# Recognition of a PDZ domain by a nanobody

The surface covered by this nanobody is a stretch of loops, together with the neighboring strands, on a PDZ domain of human Multiple PDZ domain protein. It presents exposed backbone, small hydrophobic patches and scattered charges. All structures and effects described here come from computation, not measurement, and real binding may differ.

Target sequence: SITLERGPDGLGFSIVGGYGSPHGDLPIYVKTVFAKGAASEDGRLKRGDQIIAVNGQSLEGVTHEEAVAILKRTKGTVTLMVLS

Starting nanobody: QVQLVESGGALVQPGGSLRLSCAASGFTGTLLSMRWYRQAPGKEREWVAAILIKYNLPTYEDSVKGRFTISRDDARNTVYLQMNSLKPEDTAVYYCAADIGYKSGRRPGAIYETHWGQGTQVTVSS

This is the structural model for those sequences.
């Protein structure tokens, strides 16, 4: 797992995928790790990593929009369960 | 109707141990994860621990790692939180949550629901 501390620049990554996407049902993957933000400061999260849970909440079967909402609701520390 | 019932909360001395349980019932979908949260007076609810059902994979918030252990009994859809080396800062109402996925209609798809219990009080005397 990877624990990020949300700062003023946010978590600092974007995601792609989700259930019902135009390209079919996909896992949630990291699309971009931005130059600023918690993810780049930590350094472990990489483009293409699959996020399977956020603070223990499973992302199995979620839509892209549900995954975004789950991430946006987090405050302070965020623990990501990741498959590389 | 989905029900989550927490139990096991008590008053204990610092350094002590407690075992909480959360029993889930009344659902027809797939149990995806079960999570423990806690809320101290005047503070926001914070995530503590969870287990991902598909992977049988526990995960923990950093401050409880090594002290708390989550486990489950598949036959009864029940999870446990073993809390060791308790500190006054662990004092809170502990809540269980379950994430449940359902198939929707004729299309392959999930309806995702999160359900919460009523909470059980843990007090670590100071």
């Amino acid at each position: 797992s990877i624990t990020l501390e949300r700062g003023p620049d946010g978590l600092g990554f974007s995601i792609v995928g989700g259930y019902g996407s135009p390209h079919g049902d996909l896992p949630i993957y990291v699309k971009t790790v931005f130059a600023k933000g918690a993810a780049s400061e930590d350094g472990r999260l990489k483009r293409g990593d699959q996020i399977i849970a956020v603070n223990g909440q499973s992302l199995e079967g979620v839509t892209h929009e549900e995954a975004v909402a789950i991430l946006k609701r987090t405050k302070g520390t965020v623990t990501l369960m990741v498959l590389s | 109707q989905v029900q989550l019932v927490e139990s096991g909360g008590a008053l204990v001395q610092p350094g002590g141990s407690l075992r909480l349980s959360c029993a889930a019932s009344g659902f027809t979908g797939t149990l995806l994860s079960m999570r423990w949260y806690r809320q101290a007076p005047g503070k926001e609810r914070e995530w503590v621990a969870a287990i991902l059902i598909k992977y049988n994979l526990p995960t923990y918030e950093d401050s409880v790692k090594g002290r708390f252990t989550i486990s489950r009994d598949d036959a009864r859809n029940t999870v446990y939180l073993q809390m060791n080396s308790l500190k006054p800062e662990d004092t809170a109402v502990y809540y269980c949550a379950a994430d449940i996925g359902y198939k929707s209609g004729r299309r392959p798809g999930a309806i995702y629901e999160t359900h919460w219990g009523q909470g059980t009080q843990v007090t670590v005397s100071s």

At the outset, the binder's CDR1 lies along the target loop from Gly56 to Glu60, while CDR2 reaches the target's strand residues Ile52, Ala53 and Met81. Framework residue Trp47 rests against target Asn55, and Tyr112 of CDR3 meets target Gln57, Ser58 and Val62. Each mutant is made from, and compared with, the working design, meaning the best so far. Residues belong to the binder unless assigned to the target.

## 1. Thr59 and Ala110

Serine in place of Thr59, with histidine in place of Ala110, leaves predicted affinity about the same. In CDR2, serine keeps threonine's contact with target Met81. In CDR3, where alanine only grazes the target, histidine packs against and hydrogen-bonds to its Glu60 and Gly61. Arg107 gains a salt bridge to target Glu66, but Tyr112 loses its hydrogen bond to target Gln57, so gains and losses may cancel. Neither mutation is kept.

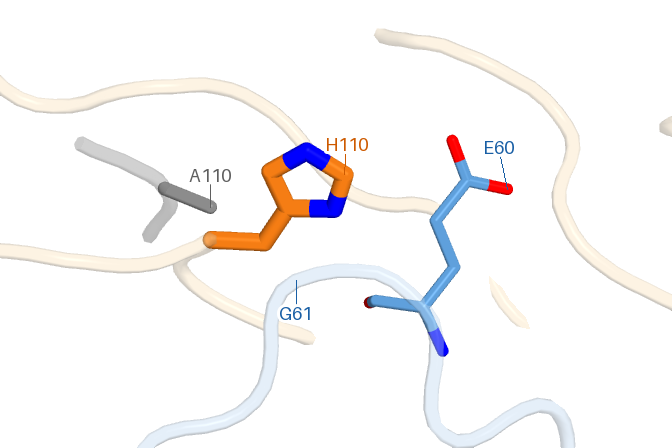
Histidine (orange) in place of Ala110 (gray), with target Glu60 and Gly61 (blue). Here and below, any dashes link polar atoms that lie close in one sampled model; a bond that most other predictions lack is treated as absent in the text.

## 2. Lys103

Arginine in place of Lys103 is expected to enhance affinity. The CDR3 lysine has no lasting contact, whereas arginine forms a salt bridge with target Glu66, lies against target Tyr19 and Gly61, and hydrogen-bonds to the latter's backbone. Its flat guanidinium group, able to pack and donate hydrogen bonds at once, probably suits this site. Arg107 also gains a backbone hydrogen bond to target Tyr19. This mutant becomes the working design.

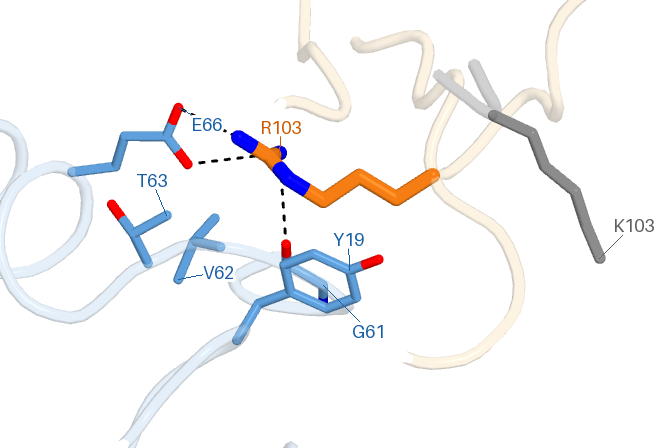
Arginine in place of Lys103, near target Tyr19, Gly61 and Glu66.

## 3. Ala50 and Arg107

With leucine in place of Ala50 and phenylalanine in place of Arg107, predicted affinity falls sharply. No reliable binding geometry emerges. Ala50 of CDR2 sits against target Gly56, where leucine may lack room, and changing Arg107 may disturb the CDR3 backbone bond to target Tyr19. Either could be responsible, and both are dropped.

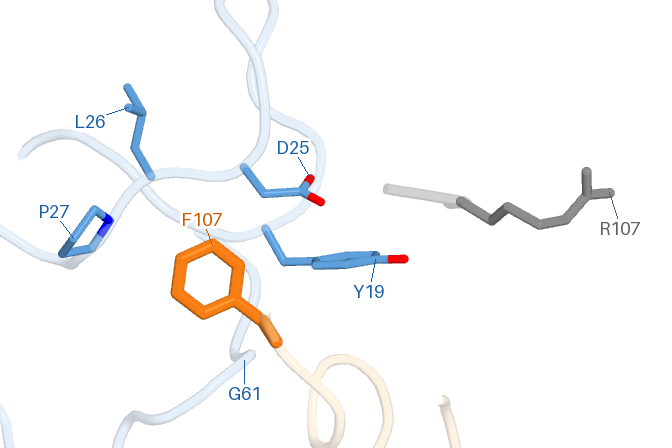
Phenylalanine in place of Arg107, overlaid on the earlier pose near target Tyr19, Asp25 and Leu26.

## 4. Tyr55

Isoleucine in place of Tyr55 is computed to be unfavorable. The CDR2 tyrosine rests on target Ile52, which the shorter isoleucine scarcely reaches. Arg103 also loses its contacts with target Tyr19 and Gly61, and a new salt bridge from Lys54 to target Glu60 apparently cannot compensate. Tyrosine stays.

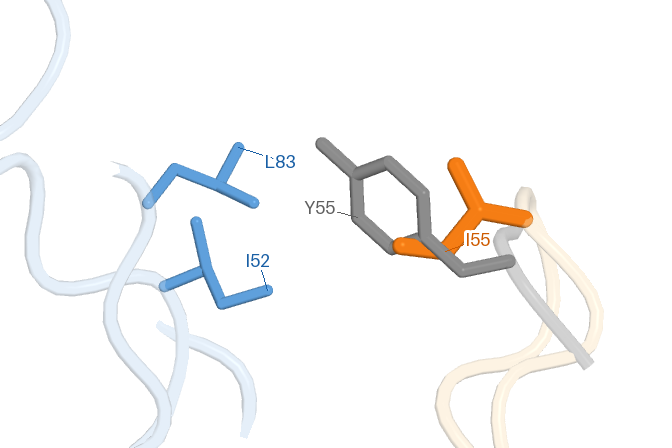
Isoleucine in place of Tyr55, with target Ile52 and Leu83.

## 5. Ser33 and Ala110

Arginine in place of Ser33, with tyrosine in place of Ala110, is predicted to be severely damaging. The mutant cannot be placed with confidence. In the working design, Ser33 of CDR1 hydrogen-bonds to the backbone of target Ser58, and Ala110 touches target Tyr19. A long arginine may not fit where serine approaches so closely, although the tyrosine could also contribute. Both are discarded.

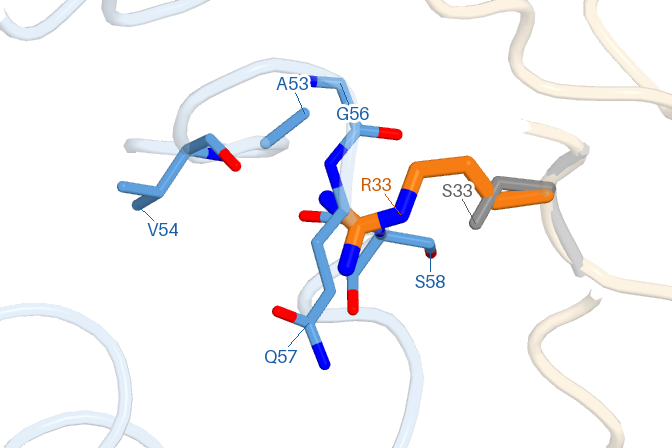
Arginine in place of Ser33, overlaid on the earlier pose beside target Gly56, Gln57 and Ser58.

## 6. Leu57 and Gly101

With proline in place of Leu57 and leucine in place of Gly101, predicted affinity rises. Leu101 gives CDR3 a contact with target Gly61 that glycine lacks; having no side chain, the target residue leaves its backbone open to packing. In CDR2, proline largely gives up target Met81, as does Thr59, while Tyr55 gains contact with it. Lys54 forms a salt bridge with target Glu60 and Leu32 reaches target Ser58, though Trp47 and Leu52 lose some packing. The comparison cannot divide the credit, and both mutations are carried forward.

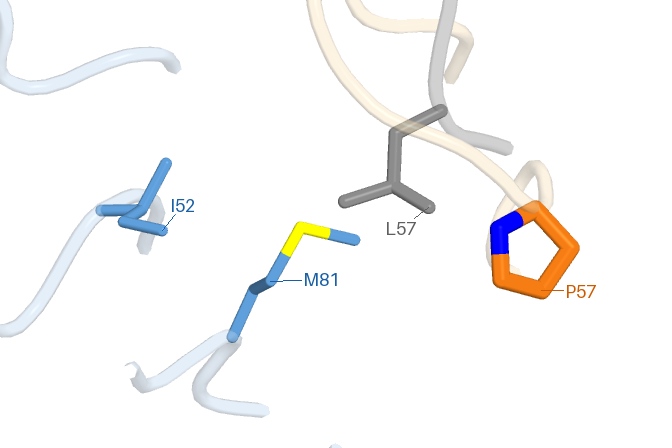
Proline in place of Leu57, with target Ile52 and Met81.

## 7. Leu52 and Leu101

Methionine in place of Leu52, with serine in place of Leu101, is expected to reduce affinity greatly. No dependable complex is predicted. Leu52 of CDR2 spans target Ala53, Gly56, Ser58 and Met81, while Leu101 covers target Gly61. Flexible methionine may fill the first site less snugly, and small, polar serine may leave the second bare. Both leucines remain.

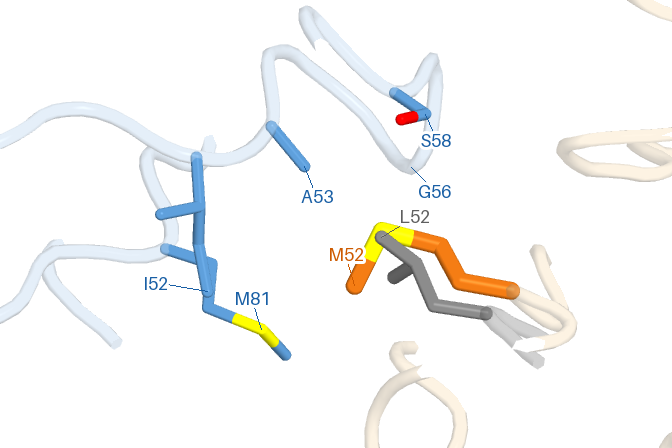
Methionine in place of Leu52, among target Ala53, Gly56, Ser58 and Met81.

## 8. Arg106

Lysine in place of Arg106 is predicted to be tolerated, with essentially no change. This CDR3 arginine only brushes target Tyr19, and lysine makes no steady contact. With the charge conserved, there seems little to gain or lose. The working design keeps arginine.

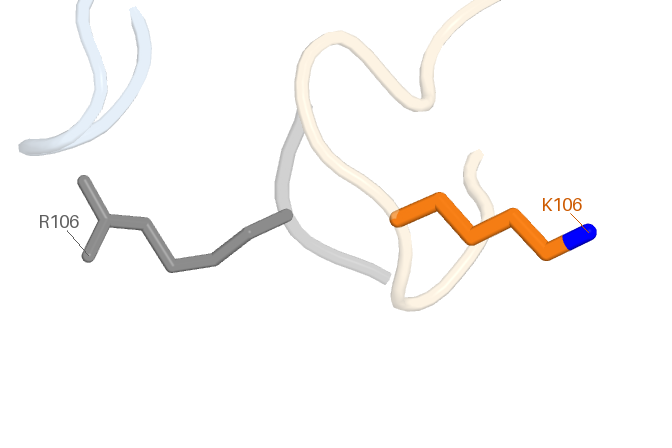
Lysine in place of Arg106, with the earlier binder overlaid on the new pose and no target residue near enough to draw.

## 9. Arg35 and Gly109

Glutamate in place of Arg35, with threonine in place of Gly109, is computed to be highly unfavorable. The binder's position becomes uncertain. Arg35 of CDR1 normally lies across target Gly56 and Gln57, and glutamate both shortens the side chain and reverses its charge. Gly109 hardly meets target Tyr19, but threonine could restrict the shape of CDR3. The effects cannot be separated, and neither mutation is retained.

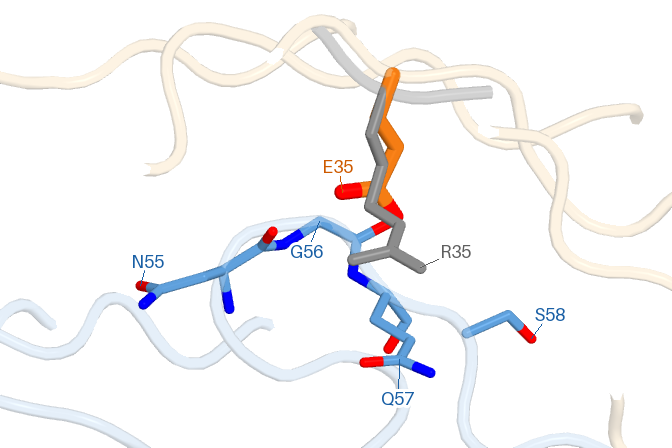
Glutamate in place of Arg35, overlaid on the earlier pose near target Asn55, Gly56 and Gln57.

## 10. Leu32 and Asn56

Asparagine in place of Leu32, with phenylalanine in place of Asn56, is expected to hurt badly. The prediction settles on no trustworthy arrangement. Polar asparagine may fail to reproduce the CDR1 leucine's packing against target Ser58 and Glu60. Alternatively, a bulky ring may disturb CDR2, where Asn56 just skims target Met81. The pair is set aside.

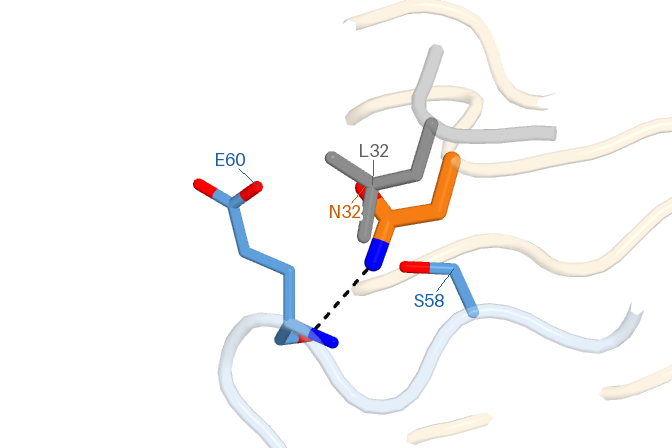
Asparagine in place of Leu32, with target Ser58 and Glu60.

## 11. Ala110

Arginine in place of Ala110 is predicted to be advantageous. Both residues pack against target Tyr19, so the contacts alone do not explain the gain. Arginine might cover the aromatic ring more fully or complement the negative charge of nearby target Glu66, although no salt bridge is seen. The mutation joins the working design.

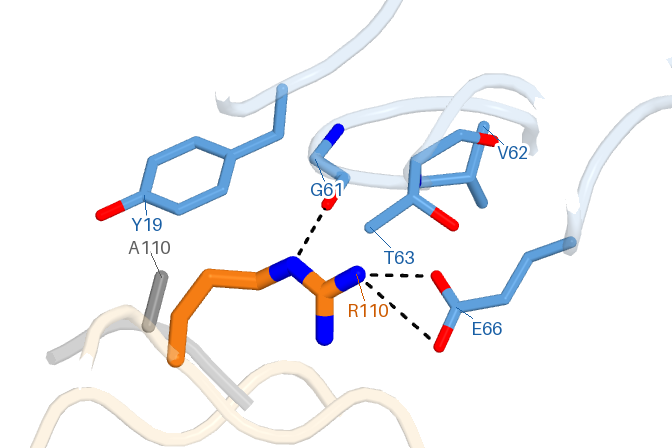
Arginine in place of Ala110, near target Tyr19, Gly61 and Glu66.

## 12. Pro57 and Asp99

With glycine in place of both Pro57 and Asp99, predicted affinity falls steeply. Position 57 remains at the fringe of target Met81, but CDR3 loses the packing of Asp99 against target Gln57. Ser33 and Leu52 let go of target Ser58, and Lys54 of target Glu60, while new hydrogen bonds form near the target's N-terminus. The glycines may loosen their loops and let the binder shift. Neither is kept.

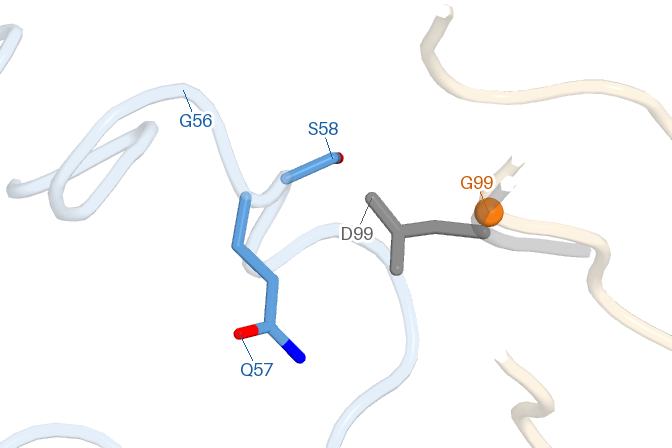
Glycine in place of Asp99, with target Gly56, Gln57 and Ser58.

## 13. Leu101

Alanine in place of Leu101 is expected to reduce affinity markedly. No convincing complex forms, plausibly because a methyl group cannot reach target Gly61 as leucine does. This single mutation shows that the working design depends on Leu101, and suggests that its loss could suffice to explain mutant 7. Leucine stays.

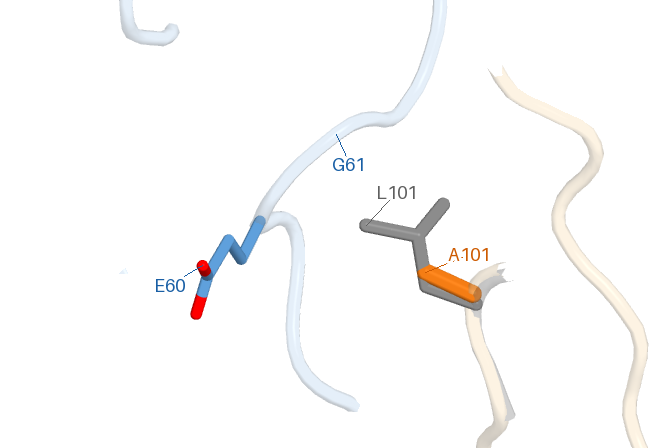
Alanine in place of Leu101, with target Glu60 and Gly61.

## 14. Tyr112

Tryptophan in place of Tyr112 is computed to be strongly unfavorable. The CDR3 tyrosine hydrogen-bonds to target Gln57 and the backbone of target Ser58 while resting on target Val62. Tryptophan packs against target Gln57, Val62 and Ile70 but makes neither bond. Ser33 and Asp99 also lose their hold on the loop. Extra hydrophobic surface seems a poor substitute for the hydroxyl, and tyrosine is retained.

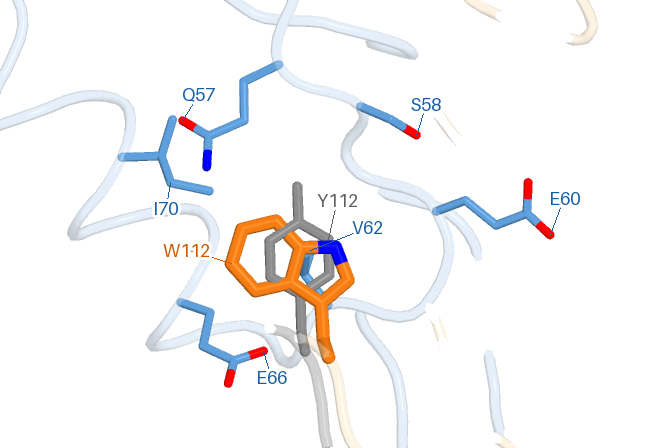
Tryptophan in place of Tyr112, among target Gln57, Ser58, Val62 and Ile70.

## 15. Leu32 and Leu52

Glutamine in place of Leu32, with tyrosine in place of Leu52, is predicted to be very damaging. Each new side chain keeps the leucine's other partners but loses target Ser58. Tyr55 also leaves target Met81, and the hydrogen bond from Tyr112 to target Gln57 gives way to simple packing. The leucines probably fit more closely around this loop, though their shares are unresolved. Both remain.

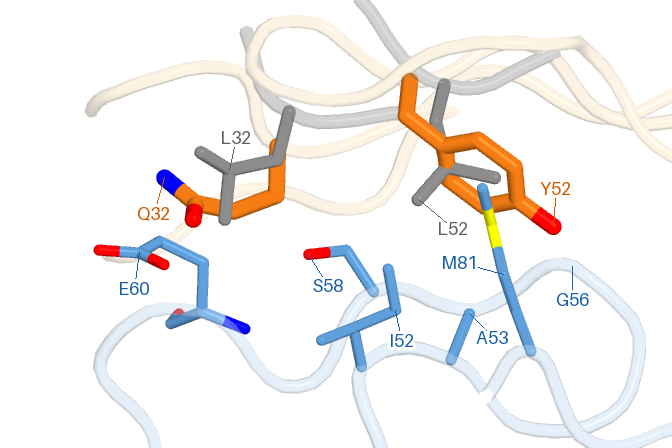
Tyrosine in place of Leu52 and glutamine in place of Leu32, near target Ala53, Ser58, Glu60 and Met81.

## 16. Tyr112

Glycine in place of Tyr112 is expected to hurt considerably. The contacts with target Gln57, Ser58 and Val62 vanish, replaced by a main-chain hydrogen bond to target Gly61. Ser33 switches from target Ser58 to target Gly56, Asp99 takes up the vacated backbone, and Leu52 loses packing. Together with mutant 14, this suggests that the site needs tyrosine's particular combination of ring and hydroxyl. The mutation is dropped.

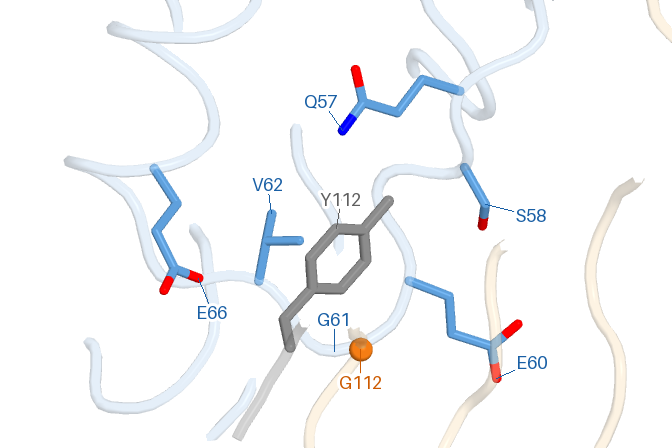
Glycine in place of Tyr112, with target Gln57, Ser58, Gly61 and Val62.

## 17. Leu32 and Leu101

With isoleucine in place of Leu32 and alanine in place of Leu101, predicted affinity falls a long way. Isoleucine, branched nearer the backbone, only grazes target Ser58 and Glu60, and alanine loses target Gly61. Contacts made by Ser33, Asp99 and Arg110 also disappear. Since the alanine is very costly alone, the isoleucine's own effect is uncertain. Neither is adopted.

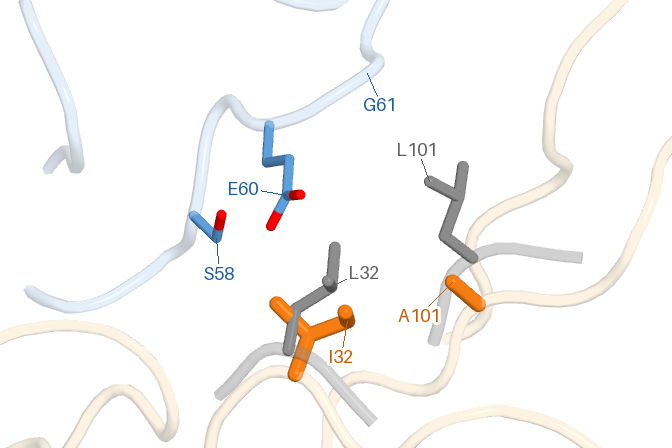
Isoleucine in place of Leu32 and alanine in place of Leu101, with target Ser58, Glu60 and Gly61.

## 18. Arg35

Histidine in place of Arg35 is expected to reduce affinity severely. Arginine stretches across target Gly56 and Gln57, whereas the shorter ring makes only glancing contact. Asp99 again replaces Ser33 at the backbone of target Ser58, hinting that arginine's reach helps keep the interface aligned. Arginine stays.

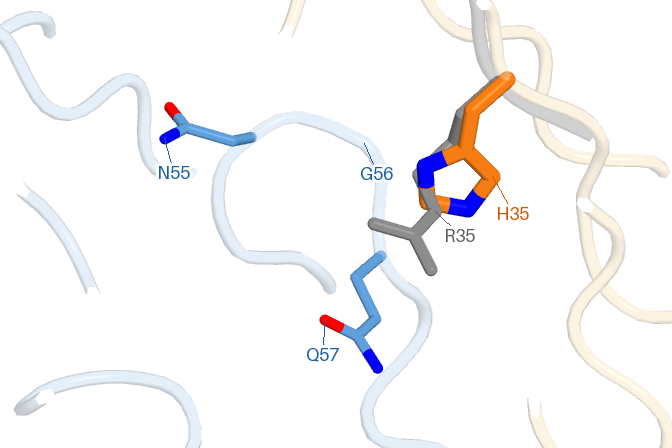
Histidine in place of Arg35, with target Asn55, Gly56 and Gln57.

## 19. Tyr55

Leucine in place of Tyr55 is computed to be unfavorable. Tyrosine bridges target Ile52 and Met81, but leucine barely reaches the former and misses the latter. Leu52 also loses target Gly56. As with isoleucine, an aliphatic side chain appears to lack the ring's span, and the mutation is not kept.

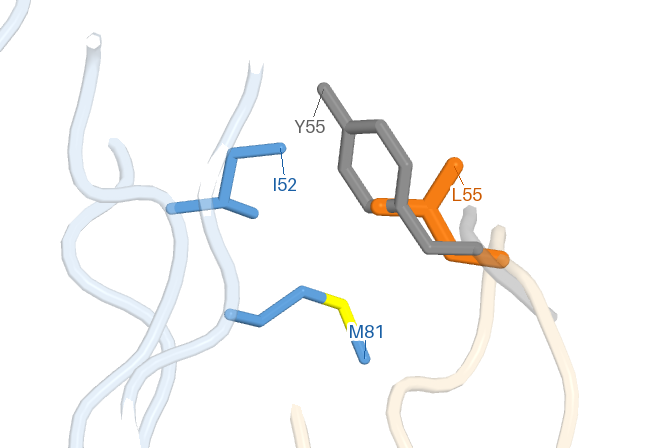
Leucine in place of Tyr55, with target Ile52 and Met81.

## What this target wants from a binder

The best design is mutant 11, which carries arginine in place of Lys103 and Ala110, proline in place of Leu57, and leucine in place of Gly101. Its predicted affinity is far above that of the starting nanobody, and its interface is modelled with confidence.

Final nanobody: QVQLVESGGALVQPGGSLRLSCAASGFTGTLLSMRWYRQAPGKEREWVAAILIKYNPPTYEDSVKGRFTISRDDARNTVYLQMNSLKPEDTAVYYCAADILYRSGRRPGRIYETHWGQGTQVTVSS

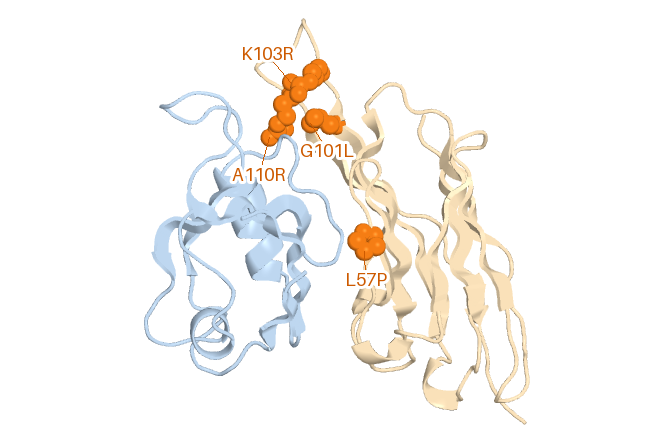
The final complex, with the target pale blue, the binder pale orange and the side chains that differ from the start as orange spheres.

The predictions favor a close fit to the target loop from Asn55 to Val62. Single mutations give the clearest support for tyrosine at binder position 112, combining packing with hydrogen bonds, a long arginine at 35, and leucine at 101 to cover target Gly61. On the adjoining strands, an aromatic residue at 55 is preferred over target Ile52 and Met81. Paired mutations suggest, less firmly, keeping leucines at 32 and 52, small residues at 33 and 50, and aspartate at 99.

Arginine is favored at 103 and 110, near target Tyr19 and Glu66, although the early contacts of Arg103 are not evident in the final interface. The predictions argue against shortening the main packing side chains, adding bulk against the target loop, or trading away the hydrogen bonds to target Gln57 and Ser58, whose loss repeatedly accompanies large falls in predicted affinity despite new contacts elsewhere.